# Binder variants against an Actinomycetes SRPBCC protein

The target is an SRPBCC domain-containing protein from Actinomycetes.

Target sequence: MELTVDKDLDAHTLTVVATFDHPVEKVWELYADPRKLERWWGPPTHPATMLEHDFVPGGSVHYVMTAPDGEQFHGRWDVLEVEPRHRFSVVDAFADVDGVAVPEMPLTRMEFSFEPTATGTRMVTVSRYDSLEALQQVLDMGVEEGLRGAMSQMDAVLEEG

Starting minibinder: MTKEEQIEALLKEARNPREKKELRFGFFYTLSMAEVFGVPEEETLERIIRVLEVVVKRRKARR

This is the structural model for those sequences.
Amino acid sequence: MELTVDKDLDAHTLTVVATFDHPVEKVWELYADPRKLERWWGPPTHPATMLEHDFVPGGSVHYVMTAPDGEQFHGRWDVLEVEPRHRFSVVDAFADVDGVAVPEMPLTRMEFSFEPTATGTRMVTVSRYDSLEALQQVLDMGVEEGLRGAMSQMDAVLEEG
Amino acid sequence: MTKEEQIEALLKEARNPREKKELRFGFFYTLSMAEVFGVPEEETLERIIRVLEVVVKRRKARR
Repeated sequence: MELTVDKDLDAHTLTVVATFDHPVEKVWELYADPRKLERWWGPPTHPATMLEHDFVPGGSVHYVMTAPDGEQFHGRWDVLEVEPRHRFSVVDAFADVDGVAVPEMPLTRMEFSFEPTATGTRMVTVSRYDSLEALQQVLDMGVEEGLRGAMSQMDAVLEEG
Repeated sequence: MTKEEQIEALLKEARNPREKKELRFGFFYTLSMAEVFGVPEEETLERIIRVLEVVVKRRKARR
């Protein structure tokens, strides 16, 4: 897997481009199969558990990451669109223990696209924030470091199946 | 004022039940991530101050 992250401060976006030596069907399952998603969604230090994974338009996902000291940090997706093996979109939120979005924390509108290539798959993720302040806040919280750490685990999940 | 004193003041201001949830992300998550990724202490304190300032600002604007 090769990975690039581009920050566009004027558009309030993070754009991630990842290339895989695996077919789109397998790369899609990294998100669509909750048993695969939880193996990589949190960085190695903050492993994820998928508590709910209703991966259909109008559905929701509820996840929790556990820090080295046992502190838990919940997150939520509200699923918008799902075109299997082609694209999906969600609103990602910081959440409480019940999976309810914390209102004063920023929302991330995320769009994922998957294209077959001659040697595998190209995935593009666009994360959009409402303001530069919101983007800077998540960067200060370590979200870019976290996403790089999490995505570094994807090849291992793909190799197992 | 020291960065530690600034953080203490921001935490004091953020002490209602809703801001405890934001404190979890604004202070504890931020600290946890900075520690595991080896962010220098001075930068870690600066990140925490900025995140807590945004939390407090949004709480005040919501009222």

All structures and outcomes here are computational predictions, and none has been measured.

## Target Asp140, Glu104 and their surroundings

Trial 1 makes R47F, and the predicted consequence for complex formation is a large loss. In the starting design, Arg47 on binder helix 3 lies against target Asp140 and forms a salt bridge with target Glu145. The variant cannot be placed reliably on the target, so there are no new contacts to read. Presumably a neutral ring is a poor substitute for a positive charge beside two carboxylates.

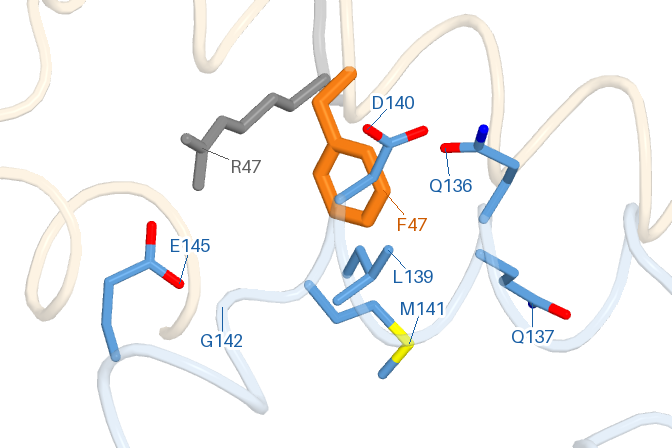
R47F overlaid on the earlier pose near target Asp140 and Glu145, with the old side chain gray, the new one orange and target residues blue. Each close-up shows one of several predicted models, with close polar atoms joined by dashes; the text goes by what most predictions agree on, which may be fewer bonds.

Trial 2 tries E22W+M33N, and modelled binding drops steeply. On binder helix 2, Glu22 originally rests against target Glu104 and Met105, and Met33 against target His46 and Gly142. No trustworthy complex emerges for the variant. The bulky indole may crowd its site, or asparagine may be too short and polar to stand in for methionine, but the pair does not tell us which.

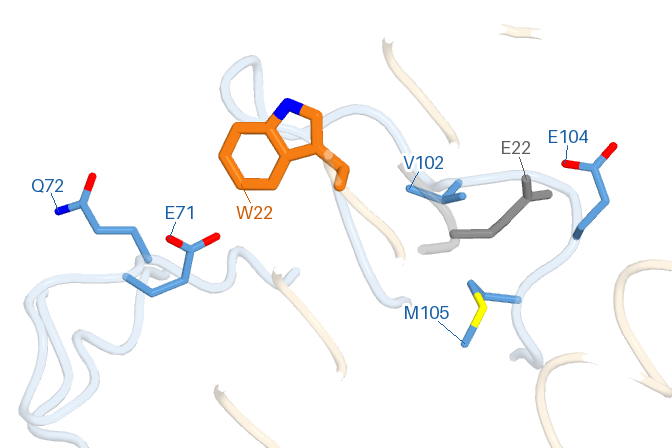
E22W overlaid on the earlier pose, near target Val102, Glu104 and Met105.

For trial 3, E22S, the computed verdict is an improved binder. Ser22 keeps the contact with target Met105 and gives up the one with target Glu104, so relief of repulsion between two glutamates is a plausible cause. Elsewhere, binder Arg62 reaches target Pro103, while binder Phe25 and Met33 lose target Met141 and Gly142, respectively. This variant becomes the incumbent, the design on which further changes are made.

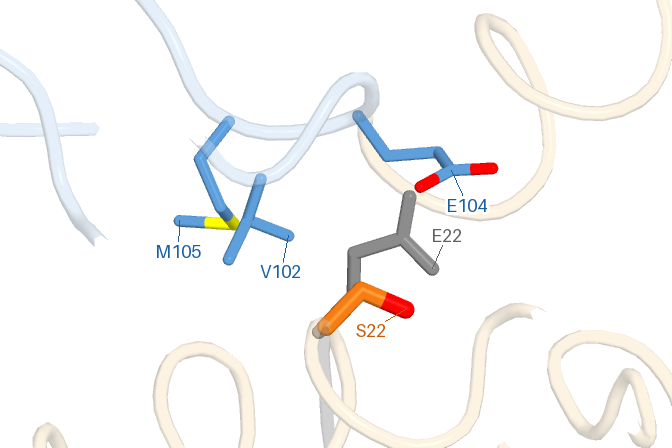
E22S beside target Val102, Glu104 and Met105.

With R47H in place in trial 4, the binder is predicted to fall far short of the incumbent. Where arginine meets target Asp140 and Glu145, histidine yields no dependable arrangement. It is polar, but also shorter and mostly uncharged at neutral pH, which suggests that polarity alone does not satisfy this acidic patch.

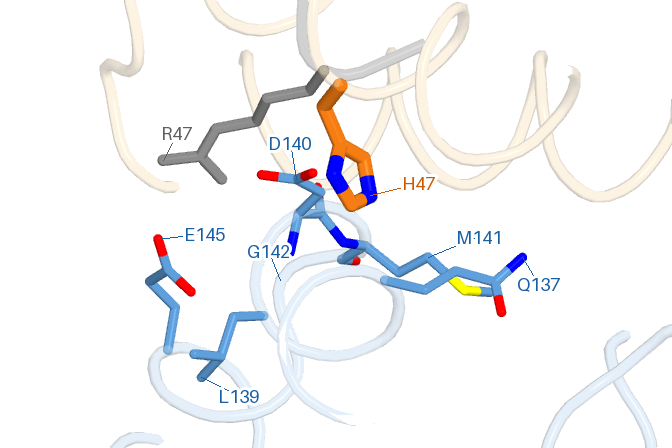
R47H superposed on the earlier pose, with target Asp140, Met141 and Glu145.

## The surface around target Met105 and Met141

Trial 5, F25G, appears severely detrimental to predicted binding. In the incumbent, Phe25 on helix 2 nestles among target Phe73, Phe94, Ala95 and Met105, whereas the glycine variant finds no convincing position. Removing the ring probably leaves this hydrophobic surface uncovered, and glycine may also loosen the helix.

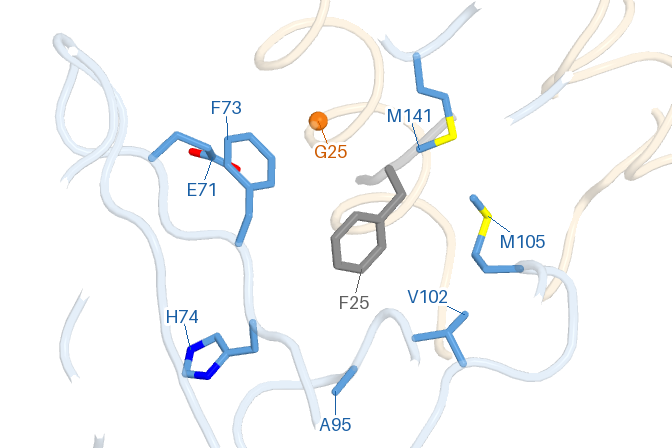
F25G overlaid on the earlier pose, among target Phe73, Ala95 and Met105.

Trial 6 introduces T30H, at a heavy cost to computed complex formation. Thr30 on binder helix 2 touches target Met141, and with histidine the docking becomes too uncertain to interpret. The likely difficulty is size, since an imidazole needs more room than threonine.

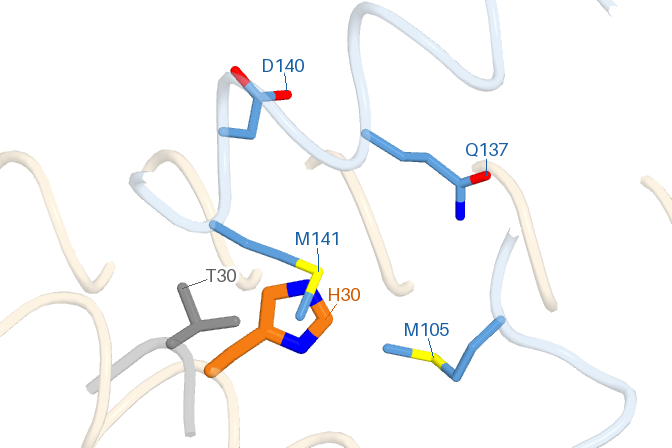
T30H with target Met105, Gln137, Asp140 and Met141.

Trial 7 tries V51E, and binding drops sharply in the model. Val51 on binder helix 3 sits against target Gln137, Asp140 and Met141. Glutamate replaces that fit with a negative charge close to the same Asp140, and repulsion is the natural inference. The whole binder shifts: its Lys21 leaves target Asp96 and Val102, its Phe25 meets target Glu104, and its Tyr29 meets target Phe94 and Met105. These new contacts evidently do not compensate.

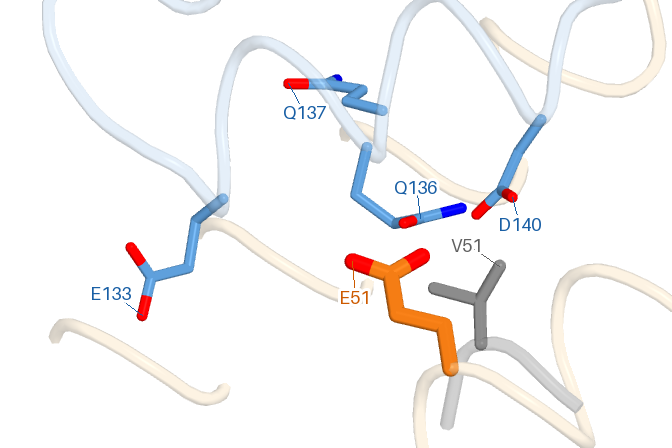
V51E near target Gln137 and Asp140, with the old binder superposed on the new pose.

The predicted verdict on trial 8, E19F+V55K, is an impaired binder. Glu19 on helix 2 sits near the like charge of target Glu104, and the phenylalanine that replaces it finds no consistent partner. Position 55 on helix 3 only grazes target Glu104, Met105 and Gln137, as either valine or lysine. Binder Phe25 trades target Ala95 for Met141, while binder Arg24 and Val51 lose target Phe73 and Gln137, respectively. The cost may be indirect, and cannot be assigned to either change.

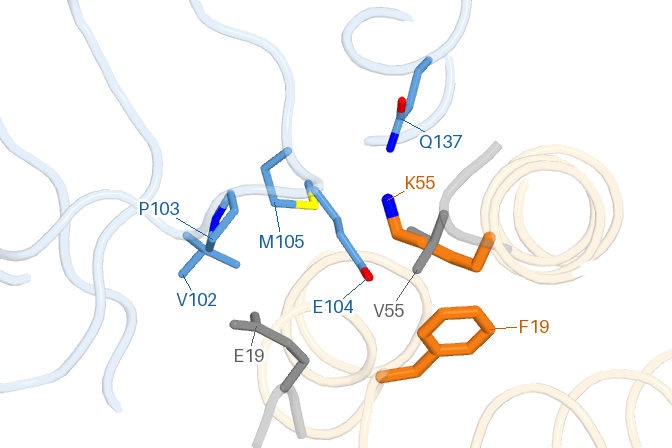
E19F+V55K with target Glu104, Met105 and Gln137.

## The edge at target Glu71 and Phe73

With F28S in place in trial 9, the binder is expected to outbind the incumbent. Phe28 on helix 2 leans on target Phe73. Serine still touches that ring and adds a hydrogen bond to target Glu71, which a phenylalanine side chain cannot offer. Despite its aromatic neighbour, this position seems better served by a polar partner for the carboxylate. F28S is carried forward with E22S.

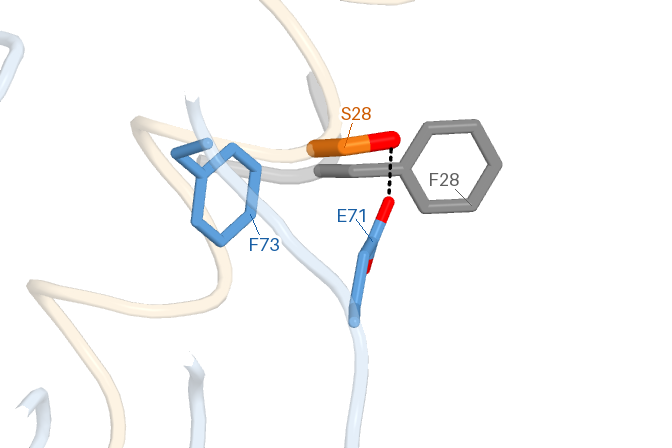
F28S beside target Glu71 and Phe73.

Trial 10, S28R, appears beneficial to modelled binding. In place of serine's hydrogen bond, Arg28 forms salt bridges with target Asp69 and Glu71, and lies along target Glu71 and Phe73. Arginine probably suits both aspects of the site, offering a long side chain to the ring and a positive tip to the acids. The incumbent now carries Ser22 and Arg28.

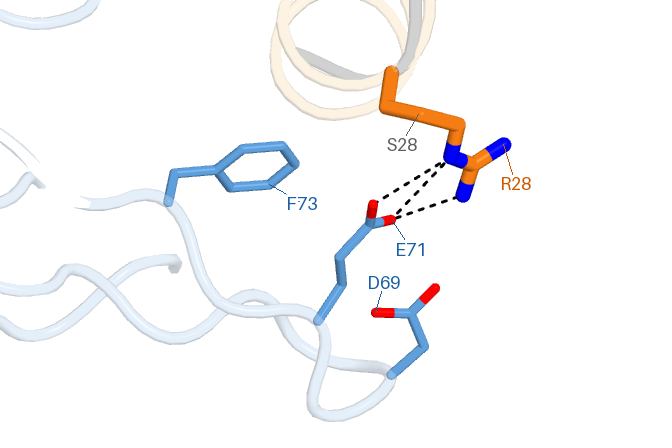
S28R with target Asp69, Glu71 and Phe73.

## Along binder helix 2 and the adjoining helix 3

Trial 11 combines M33I+K57G, and the predicted consequence is a large loss. Binder Met33 touches target His46, whereas isoleucine meets target Phe94 and Met141. On helix 3, glycine removes the salt bridge from Lys57 to target Glu133. The binder also loses the bridge from Arg28 to target Asp69, the backbone hydrogen bond from Val51 to target Gln137, and the packing of Arg58 against target Glu104. A branched side chain at 33, a lost charge at 57 or a more flexible helix could each contribute.

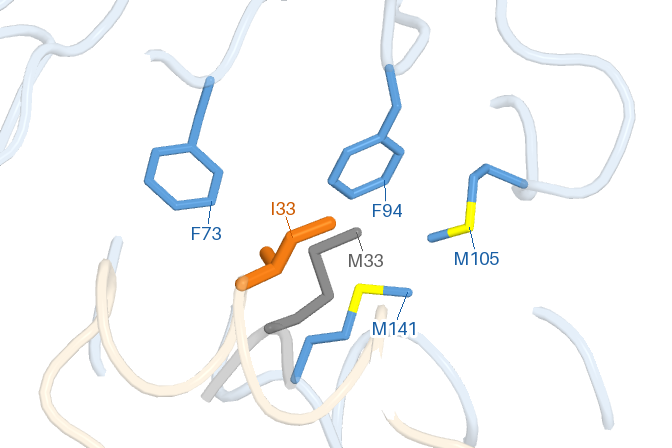
M33I among target Phe73, Phe94, Met105 and Met141, with the old binder overlaid on the new pose.

Trial 12 tries F37L, and modelled binding holds about steady. Phe37 on helix 2 covers target Glu145 and Gly146, while leucine reaches only the glutamate. A smaller hydrophobic group seems adequate, though the incumbent keeps phenylalanine. Binder Arg50 also stops packing against target Asp140, and binder Arg47 loses its bridge to target Glu145. That bridge alone is therefore unlikely to explain the sensitivity of position 47.

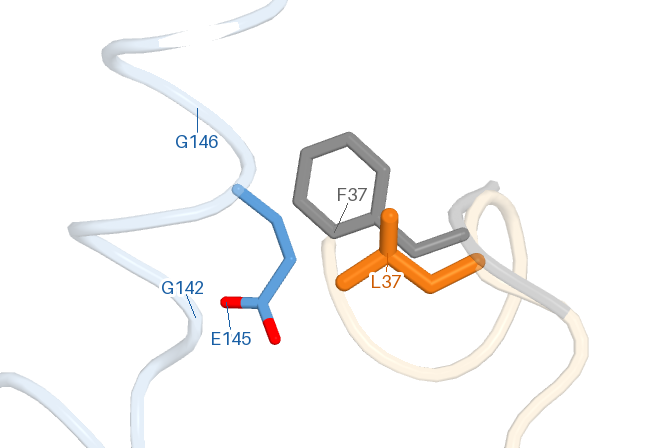
F37L next to target Gly142, Glu145 and Gly146.

For trial 13, Y29F+T30A, the computed verdict is a weaker binder. Phe29 on helix 2 keeps tyrosine's contacts with target Met65, Phe73, Phe94 and Met141, and Ala30 still touches that last methionine. Binder Phe25 and Met33 even regain target Met141 and Gly142, respectively. Each change removes a hydroxyl, but the contacts do not explain the loss.

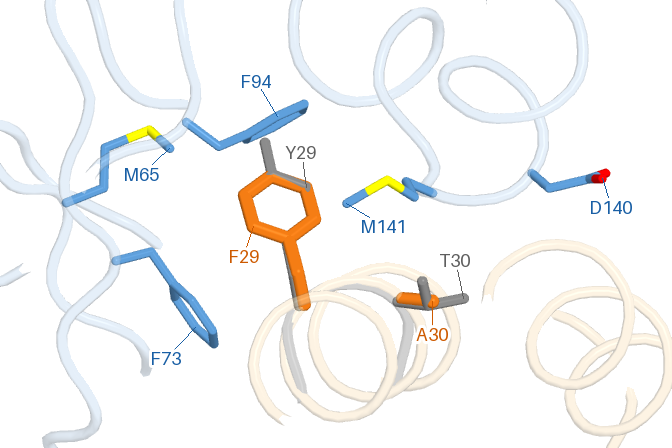
Y29F+T30A among target Met65, Phe73, Phe94 and Met141.

With K21R in place in trial 14, the binder is predicted to roughly match the incumbent. Lys21 on helix 2 forms a salt bridge with target Asp96, while arginine settles on no target residue. Meanwhile binder Lys57 gains packing against target Glu133. Either the lost bridge is worth little, as is common for exposed ion pairs, or its loss is offset. Lysine stays.

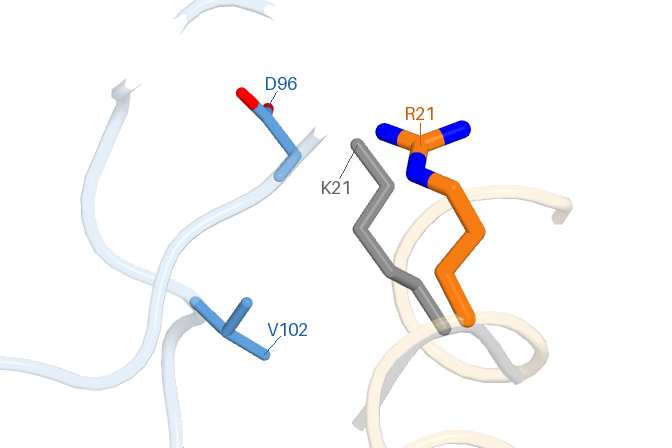
K21R near target Asp96 and Val102.

Trial 15, S22T+R47P, appears highly detrimental to computed binding. In the incumbent, Ser22 donates a hydrogen bond to the backbone of target Pro103, and Arg47 engages target Asp140 and Glu145. The variant has no reliable bound structure. Proline is the stronger suspect, since it disrupts helices and the other replacements of Arg47 also fare badly, but threonine is not tested alone.

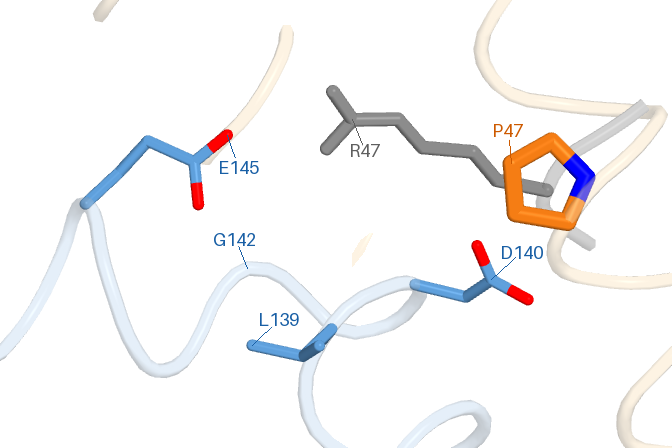
R47P superposed on the earlier pose, near target Asp140, Gly142 and Glu145.

Trial 16 makes V36G+R59I, and the predicted consequence for complex formation is a gain. Val36 on helix 2 contacts target Thr45, His46 and Pro68, whereas glycine only brushes the first two. Position 59 on helix 3 is at the fringe of target Glu104 with either residue. Elsewhere, binder Arg18 gains a salt bridge to that glutamate, and binder Phe25 and Met33 pick up target Met105 and Met65, respectively. Against this, Phe25 loses target Phe73, Arg28 its bridge to target Asp69, and Thr30 its contact with target Met141. Trimming position 36 may let the helix settle differently, but neither change is isolated and the contacts give no clear cause. Both are kept.

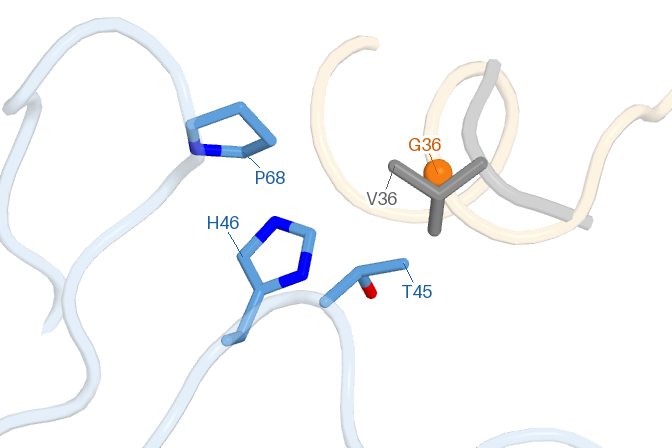
V36G beside target Thr45, His46 and Pro68.

## The interface as a whole

The best design carries E22S+F28R+V36G+R59I relative to the start. It is predicted to bind far better than the starting design, and its interface is modelled with confidence.

Final sequence: MTKEEQIEALLKEARNPREKKSLRFGFRYTLSMAEGFGVPEEETLERIIRVLEVVVKRIKARR

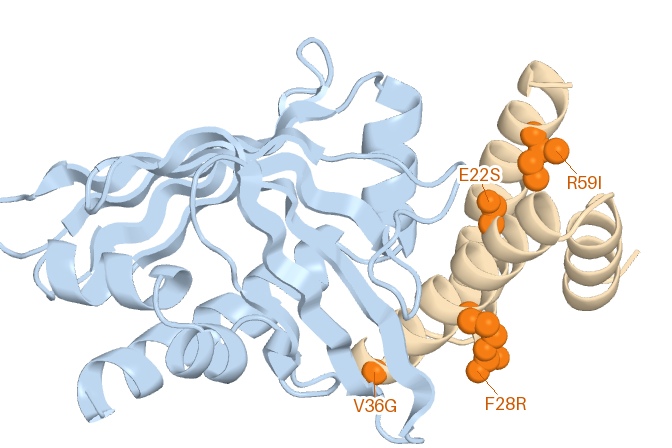
The final complex, with the target pale blue, the binder pale orange and the side chains that differ from the start as orange spheres.

The predictions favor a hydrophobic centre bordered by positive charge. On binder helix 2, aromatic residues at 25 and 29 together cover target Met65, Phe73, Phe94, Val102, Met105 and Met141. Binder Ser32 and Met33 meet target His46, and position 37 accepts phenylalanine or leucine. On helix 3, the small, nonpolar Val51 and Val54 lie around target Gln137.

Around that centre, the target's acids are met by basic side chains. The best evidence is for arginine at binder position 47, by target Asp140 and Glu145, and at 28, by target Glu71. Binder Arg18, Arg50, Lys57, Arg58 and Arg62 also form salt bridges, though none is tested singly, while the bridge from Lys21 seems dispensable. Serine is preferred to glutamate at 22, and Gly36 and Ile59 are supported only as a pair.

The predictions argue against acidic side chains at binder positions 22 and 51, stripping the ring from 25, putting histidine at 30, and replacing Arg47. They also favor keeping Tyr29 and Thr30 together, even over similar residues that preserve the same contacts.